The target was a SnoaL-like domain-containing protein.

Target sequence: MSSLNSVDVVESFWRDVWNARNPEAVDDYVVEDFVITNAGERIEGRENFKAWIAAFLRQIHDFELEVVETFQNHDGSRVASRWRVHGRNNGVLGTEPDGRPVSFSGIAVWEVREDGKLLHNHVERASWELFRRLNPASA

Starting minibinder sequence: SSFSSSSSSEYKRIMKILANFLENFANEDEKKLVERLRRAIADGDKEEMEKVMEELEKSFRKRGLGGFLFFFQ

Structure prediction before any mutation:
């Protein structure tokens, strides 16, 4: 029998937390001192991560995350996952909650412990492109 | 320094968007700082805006929320 691989862990995380819109499921996936780093800035701790997810889900109605591809290094200690988010604007990036369609992409590199727990998410999101679409220059 | 050709009203609109963004994640004390920021924006008081932003940065980092400090994250 094969054990769970790290790709399966990350893809089930996308499904069970983000697509299920269930921040509480984070407890099944990440360590207590989990960190997410975006553009060199850290959100530290599992509880802060859950709160961030909950806040973000409030800002995008009809949230859906499409996994484009996921792959791991040789020993599964690192997983790269490329994804796209779709939904409707409810105040994302400080914009007016106008309900118009929003989408953006991102790349996450996950650090995975030997037992499958997630230690760190290094993420880059296409937030600037999203901001520009929501705030066309001086429009 | 080279001030961009952006209008004063465009600068205020961008700073208002930043205030809205920070408020989405602010606690009770930080919301008071956001209100100070909004007043500074309305008054065009760039020195006060800078001071309040530094206080907000310190408060968010102290809570482990440094990741909210990039407006376009």
């Amino acid at each position: 029998m094969s054990s769970l691989n790290s790709v399966d862990v990350v893809e089930s995380f996308w499904r069970d937390v983000w697509n299920a819109r269930n921040p509480e499921a984070v407890d099944d996936y990440v360590v207590e001192d989990f960190v997410i780093t975006n553009a060199g800035e850290r959100i530290e701790g599992r509880e802060n991560f859950k709160a961030w997810i909950a806040a973000f889900l409030r800002q995008i109605h009809d949230f859906e995350l499409e996994v484009v591809e996921t792959f791991q290094n040789h020993d599964g200690s690192r997983v790269a996952s490329r994804w796209r988010v779709h939904g409707r604007n409810n105040g994302v990036l400080g914009t007016e909650p106008d309900g118009r369609p929003v989408s953006f992409s991102g790349i996450a590199v996950w650090e995975v412990r030997e037992d499958g727990k997630l230690l760190h998410n290094h993420v880059e999101r296409a937030s600037w492109e999203l901001f520009r679409r929501l705030n066309p220059a001086s429009a | 320094s080279s001030f961009s050709s952006s209008s004063s009203s465009e600068y205020k609109r961008i700073m208002k968007i930043l205030a809205n963004f920070l408020e989405n994640f602010a606690n009770e004390d930080e919301k008071k700082l956001v209100e100070r920021l909004r007043r500074a924006i309305a008054d065009g008081d760039k020195e006060e805006m800078e001071k309040v932003m530094e206080e907000l940065e310190k408060s968010f980092r102290k809570r482990g929320l440094g990741g909210f400090l990039f407006f376009f994250q």

All structures and affinity changes described here are computed predictions, with no experimental measurements behind them.

## Step 1: F72Y

The swap F72Y, in binder helix 4, left predicted affinity essentially unchanged. Phe72 had made no stable contact, whereas the tyrosine hydrogen-bonded to the backbone of target Leu93, and binder Arg13 gained a hydrogen bond to target Asn135. These bonds brought no evident benefit, so the starting design remained the template, the best design so far.

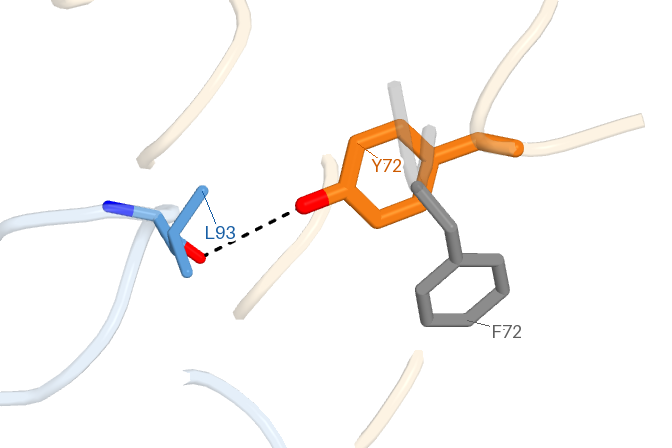
F72Y beside target Leu93, with the old binder overlaid on the new pose, the old side chain gray, the new one orange and the target residue blue. The close-ups each come from a single predicted structure, whose polar contacts are dashed; a bond that most other predictions lack is treated as absent in the text.

## Step 2: I17N, F21Y, G67M, F72Y

Combining I17N and F21Y in helix 1 with G67M and F72Y in helix 4 increased predicted affinity. Asn17 lay against target Gly94 and Thr95, where isoleucine had met Gly94 and Phe131, and Tyr21 kept an aromatic ring on target Leu93. Met67 lost glycine's backbone hydrogen bond to target Arg42 and only grazed Glu41, while Tyr72 made no lasting contact. The binder also shifted, and these contacts did not explain the gain. All four swaps entered the template.

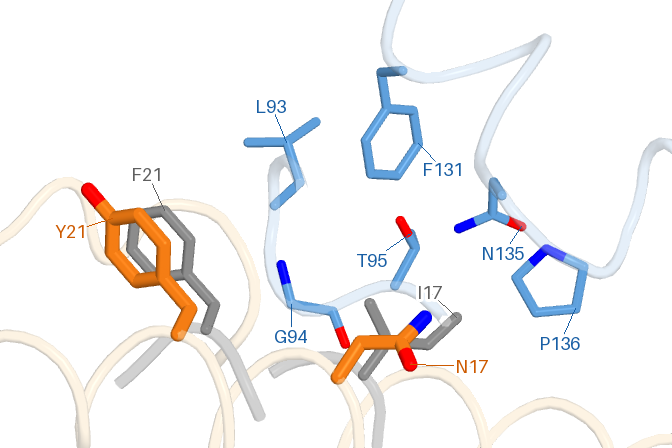
I17N and F21Y near target Leu93, Gly94, Thr95 and Phe131.

## Step 3: N24R, R61K

Predicted affinity decreased sharply with N24R in helix 1 and R61K in helix 3, and both were discarded. Asn24 had only brushed target Gln59, while Arg61 had formed a salt bridge with target Glu41. Although lysine preserved the charge, the variant could not be placed reliably, leaving the cause unresolved.

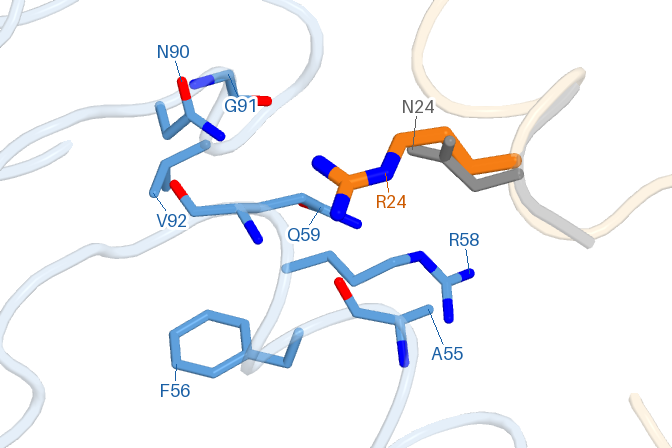
N24R overlaid on the earlier pose, near target Ala55, Arg58 and Gln59.

## Step 4: F3M

F3M, in the binder's N-terminal loop, made no appreciable difference to predicted affinity. The pose moved, but neither side chain engaged the target consistently, and the template kept Phe3.

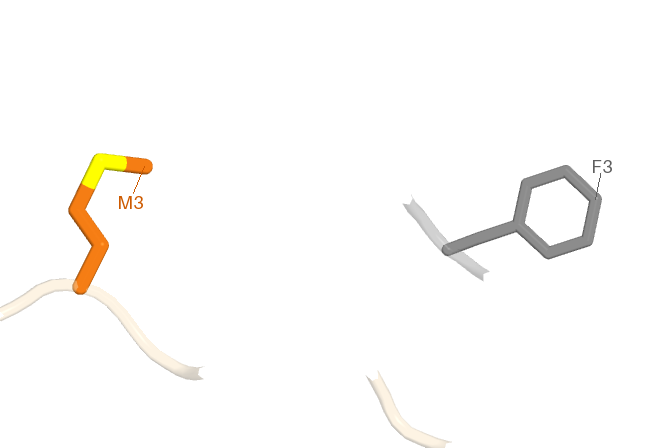
F3M with the old binder overlaid on the new pose and no target residue nearby.

## Step 5: F68L

With F68L in helix 4, predicted affinity increased. Phe68 had rested on target Glu41, whereas leucine lightly touched target Ile43 and Trp52. As the binder repositioned, its Met67 reached target Ile36 and Asn38, and its Ile14 met target Phe131. The smaller side chain may therefore have helped other residues settle. The swap was retained.

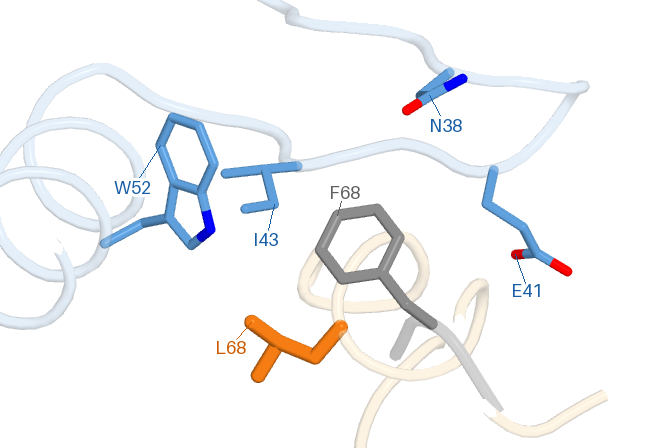
F68L among target Asn38, Glu41, Ile43 and Trp52.

## Step 6: Y72L

Y72L, in helix 4, decreased predicted affinity. In this template, Tyr72 hydrogen-bonded to the backbone of target Leu93, which a leucine side chain cannot do. Binder Phe71 also lost contact with target Ser127. Since phenylalanine and tyrosine had performed alike earlier, the aromatic ring may have mattered more than the hydroxyl. Tyr72 stayed.

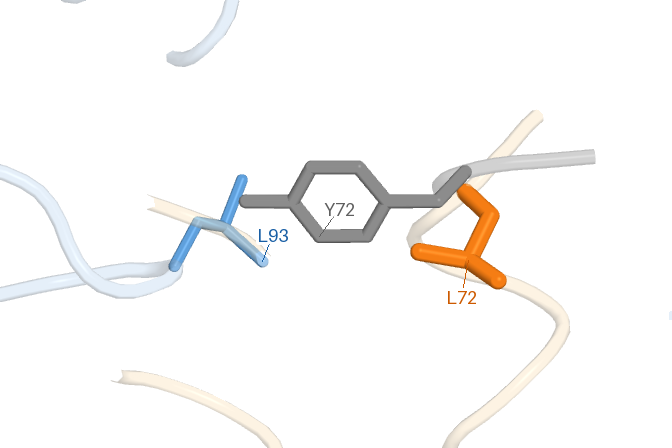
Y72L beside target Leu93.

## Step 7: Y21E

A large decrease in predicted affinity followed Y21E in helix 1. Tyrosine, like phenylalanine before it, had covered target Leu93, but the glutamate variant had no dependable binding mode and was dropped. A charged group was probably a poor substitute for a ring against this hydrophobic side chain.

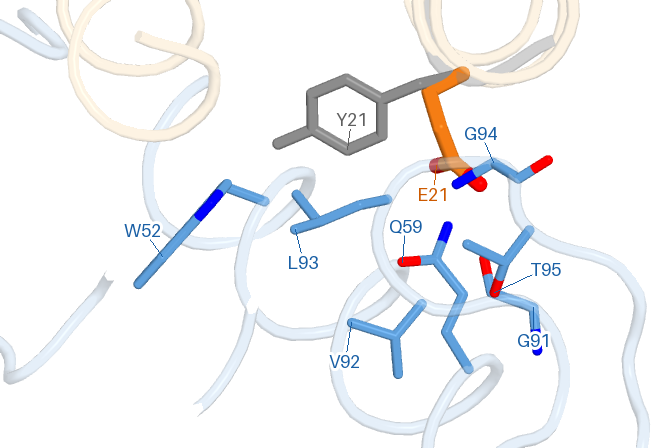
Y21E overlaid on the earlier pose, near target Trp52, Gln59 and Leu93.

## Step 8: N24Q, F71E

Together, N24Q in helix 1 and F71E in helix 4 increased predicted affinity. The longer Gln24 hydrogen-bonded to target Gln59, which asparagine had scarcely reached. Phe71 had lain against target Leu93 and Ser127; glutamate kept the Leu93 contact and added a salt bridge with target Arg125. Binder Tyr72 also settled against Leu93. Either new polar pairing could have contributed, and both swaps were carried forward.

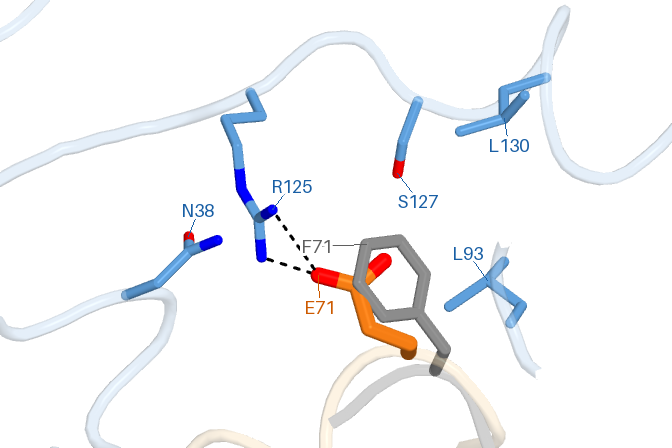
F71E near target Leu93, Arg125 and Ser127.

## Step 9: N17A, F25N, R63M, M67F

N17A and F25N in helix 1, R63M in helix 3 and M67F in helix 4 greatly decreased predicted affinity. In the template, Asn17 touched target Gly94 and Thr95, Phe25 covered target Trp52 and Ala55, and the Arg63 backbone bonded to target Asn48. Met67 by now nestled against the target's strands and Trp52, its backbone bonded to Arg42. Lost hydrophobic packing at position 25 or crowding at 67 were plausible causes, but no reliable complex emerged. None was kept.

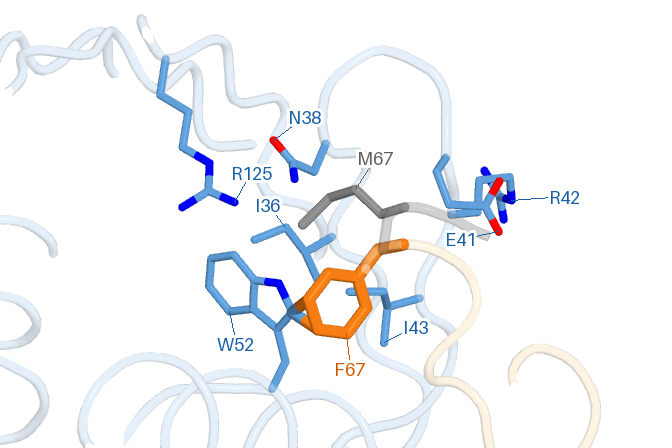
M67F among target Ile36, Asn38, Ile43 and Trp52.

## Step 10: N17T, L65Q

Pairing N17T in helix 1 with L65Q in helix 4 produced a steep decrease in predicted affinity. Thr17 kept asparagine's partners and added target Phe131. Gln65 hydrogen-bonded to target Asn48 but gave up leucine's contact with Ile43, and binder Tyr72 no longer packed against target Leu93. The lost hydrophobic contacts may have outweighed the additions, though neither swap was tested alone. The template stood.

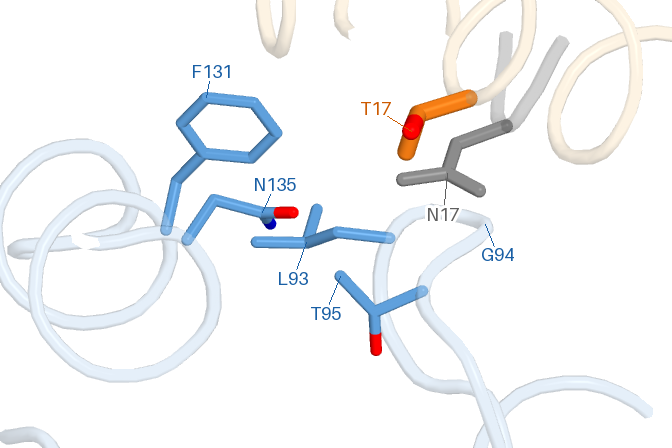
N17T near target Gly94, Thr95 and Phe131.

## Step 11: L18A

Predicted affinity increased with L18A in helix 1, which joined the template. Neither residue made steady contact with the target, so the effect was presumably indirect, perhaps through altered helix packing. Binder Lys16 gained a salt bridge with target Glu96 and binder Tyr21 reached target Gln59, while binder Phe70 left target Asn38 and Glu41.

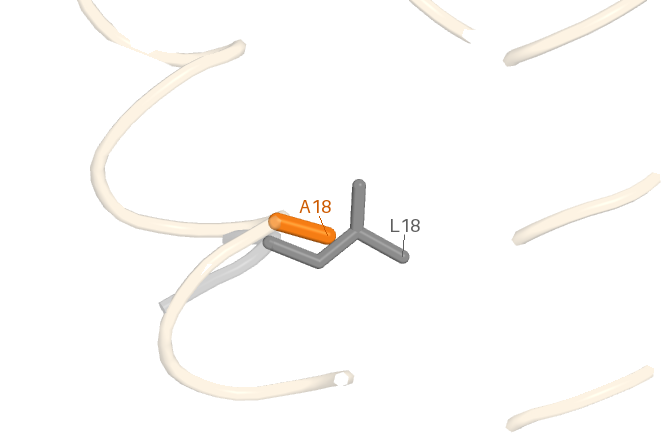
L18A, with no target residue close enough to draw.

## Step 12: L65Y, M67H

Two helix 4 swaps, L65Y and M67H, strongly decreased predicted affinity and were rejected. Leu65 had leaned on target Ile43 and Asn48, and Met67 on a patch including target Ile36, Ile43 and Trp52. The variant's placement was uncertain, but rigid, more polar rings may have fitted this surface less well than aliphatic chains.

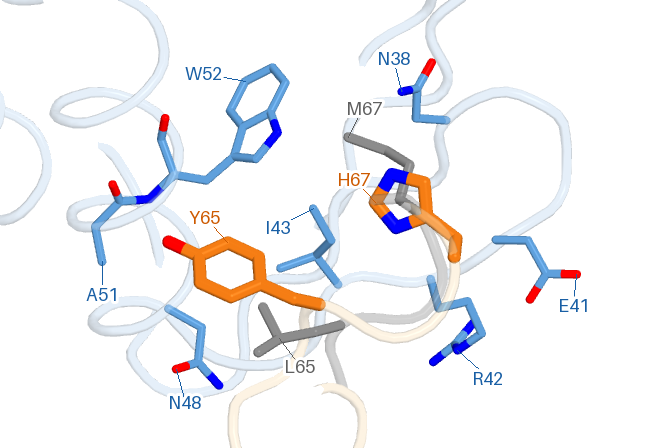
M67H and L65Y near target Ile43, Asn48 and Trp52.

## Step 13: R13D, N17T, L65Y, L68V

When R13D and N17T in helix 1 accompanied L65Y and L68V in helix 4, predicted affinity decreased markedly. Asp13 lost arginine's faint contact with target Asn135, and Thr17 traded target Thr95 for Phe131. Tyr65 kept leucine's partners and bonded to the backbone of target Asn48, while Val68 touched target Glu41 instead of Ile43 and Trp52. The salt bridge to target Glu96 and binder Met67's contact with target Ile36 disappeared. No single swap could be blamed, and all were discarded.

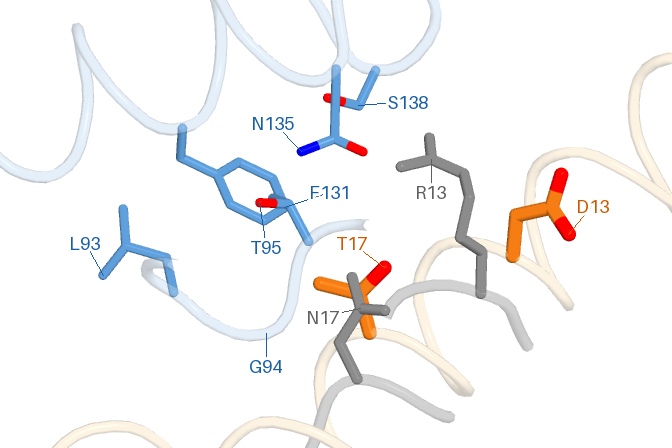
N17T and R13D near target Gly94, Phe131 and Asn135.

## Step 14: R61H, R63F

R61H and R63F, both in helix 3, caused a large decrease in predicted affinity. Arg61 had paired with target Glu41, and the Arg63 backbone with target Asn48. Shorter and mostly neutral, histidine probably could not sustain that salt bridge, although there was no trustworthy pose to confirm this. Both arginines stayed.

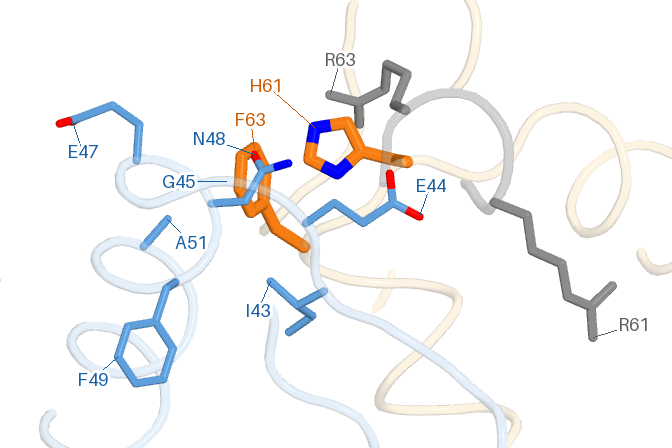
R63F and R61H overlaid on the earlier pose, near target Ile43, Glu44 and Asn48.

## Step 15: R39K

Predicted affinity held roughly steady after R39K in helix 2. The swap conserved charge at a position where neither residue engaged the target, and it was not adopted.

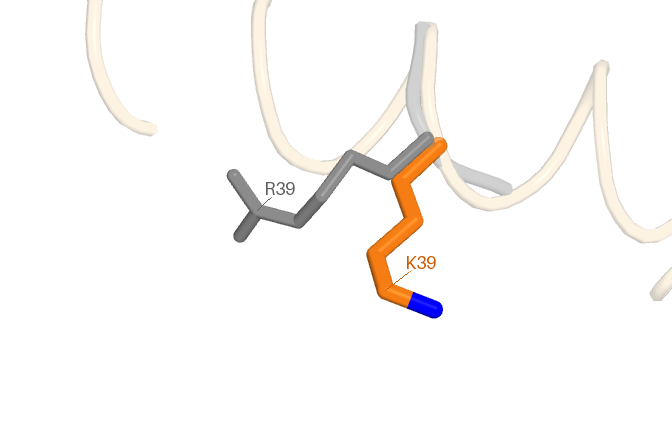
R39K, with no target residue in range.

## Step 16: K16G

K16G, in helix 1, left predicted affinity about level. It removed the salt bridge with target Glu96, suggesting that this pair contributed little and was unlikely to explain the benefit of L18A. The template retained Lys16.

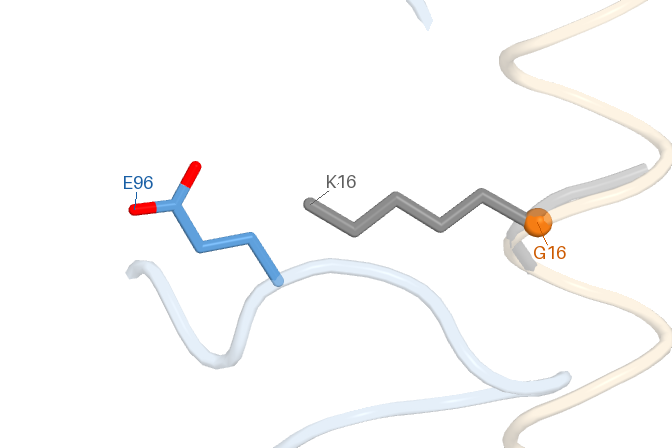
K16G beside target Glu96.

## Step 17: E10V

Little changed in predicted affinity with E10V in helix 1. Glutamate's hydrogen bond to target Ser138 gave way to simple packing against the same residue, so that bond appeared dispensable. Glu10 remained.

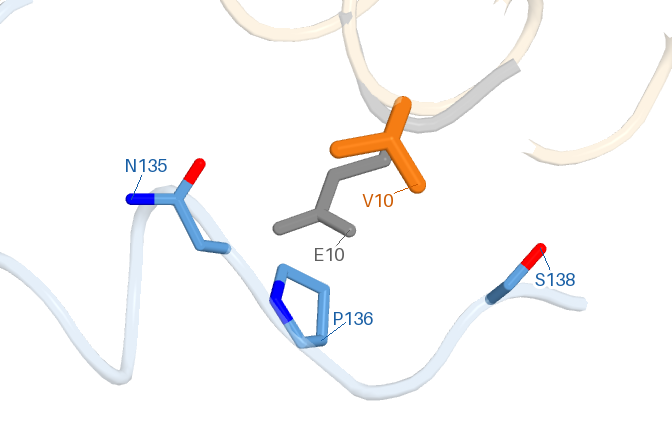
E10V near target Asn135, Pro136 and Ser138.

## The resulting design and the target's preferences

The best design arose in step 11 and carried I17N, L18A, F21Y, N24Q, G67M, F68L, F71E and F72Y. Its predicted affinity was far above that of the starting design, and its interface was modelled with confidence.

Final sequence: SSFSSSSSSEYKRIMKNAANYLEQFANEDEKKLVERLRRAIADGDKEEMEKVMEELEKSFRKRGLGMLLFEYQ

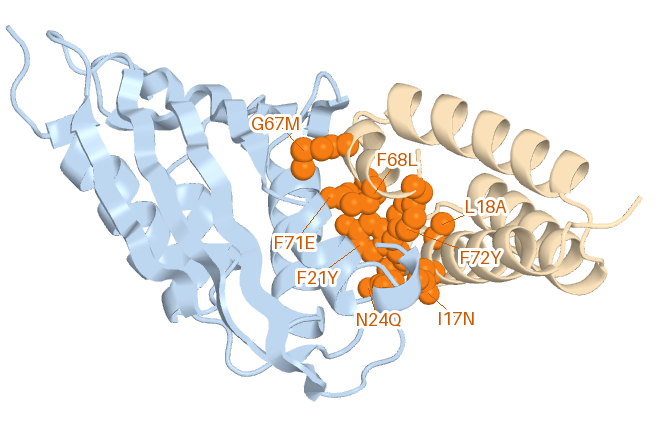
The final complex, with the target pale blue, the binder pale orange and side chains that differ from the start as orange spheres.

The predictions favored an interface carried mainly by binder helices 1 and 4. Aromatic residues at binder positions 21 and 72 covered target Leu93, and Phe25 lay on target Trp52. Along the target's strands, the preferred binder offered aliphatic Leu65 and Met67, with backbone hydrogen bonds from residues 64, 66 and 67. Smaller side chains helped at positions 18 (alanine) and 68 (leucine), apparently indirectly. The favored polar residues were Asn17 against target Gly94, Gln24 facing target Gln59, Arg61 facing target Glu41 and Glu71 facing target Arg125, although none was tested in isolation.

Single swaps argued against glutamate at binder position 21 and leucine at 72. Combined swaps warned, less specifically, against polar or aromatic replacements for Leu65 and Met67, and against giving up Phe25 or Arg61. The swaps tried at positions 3, 10, 16 and 39 made little predicted difference.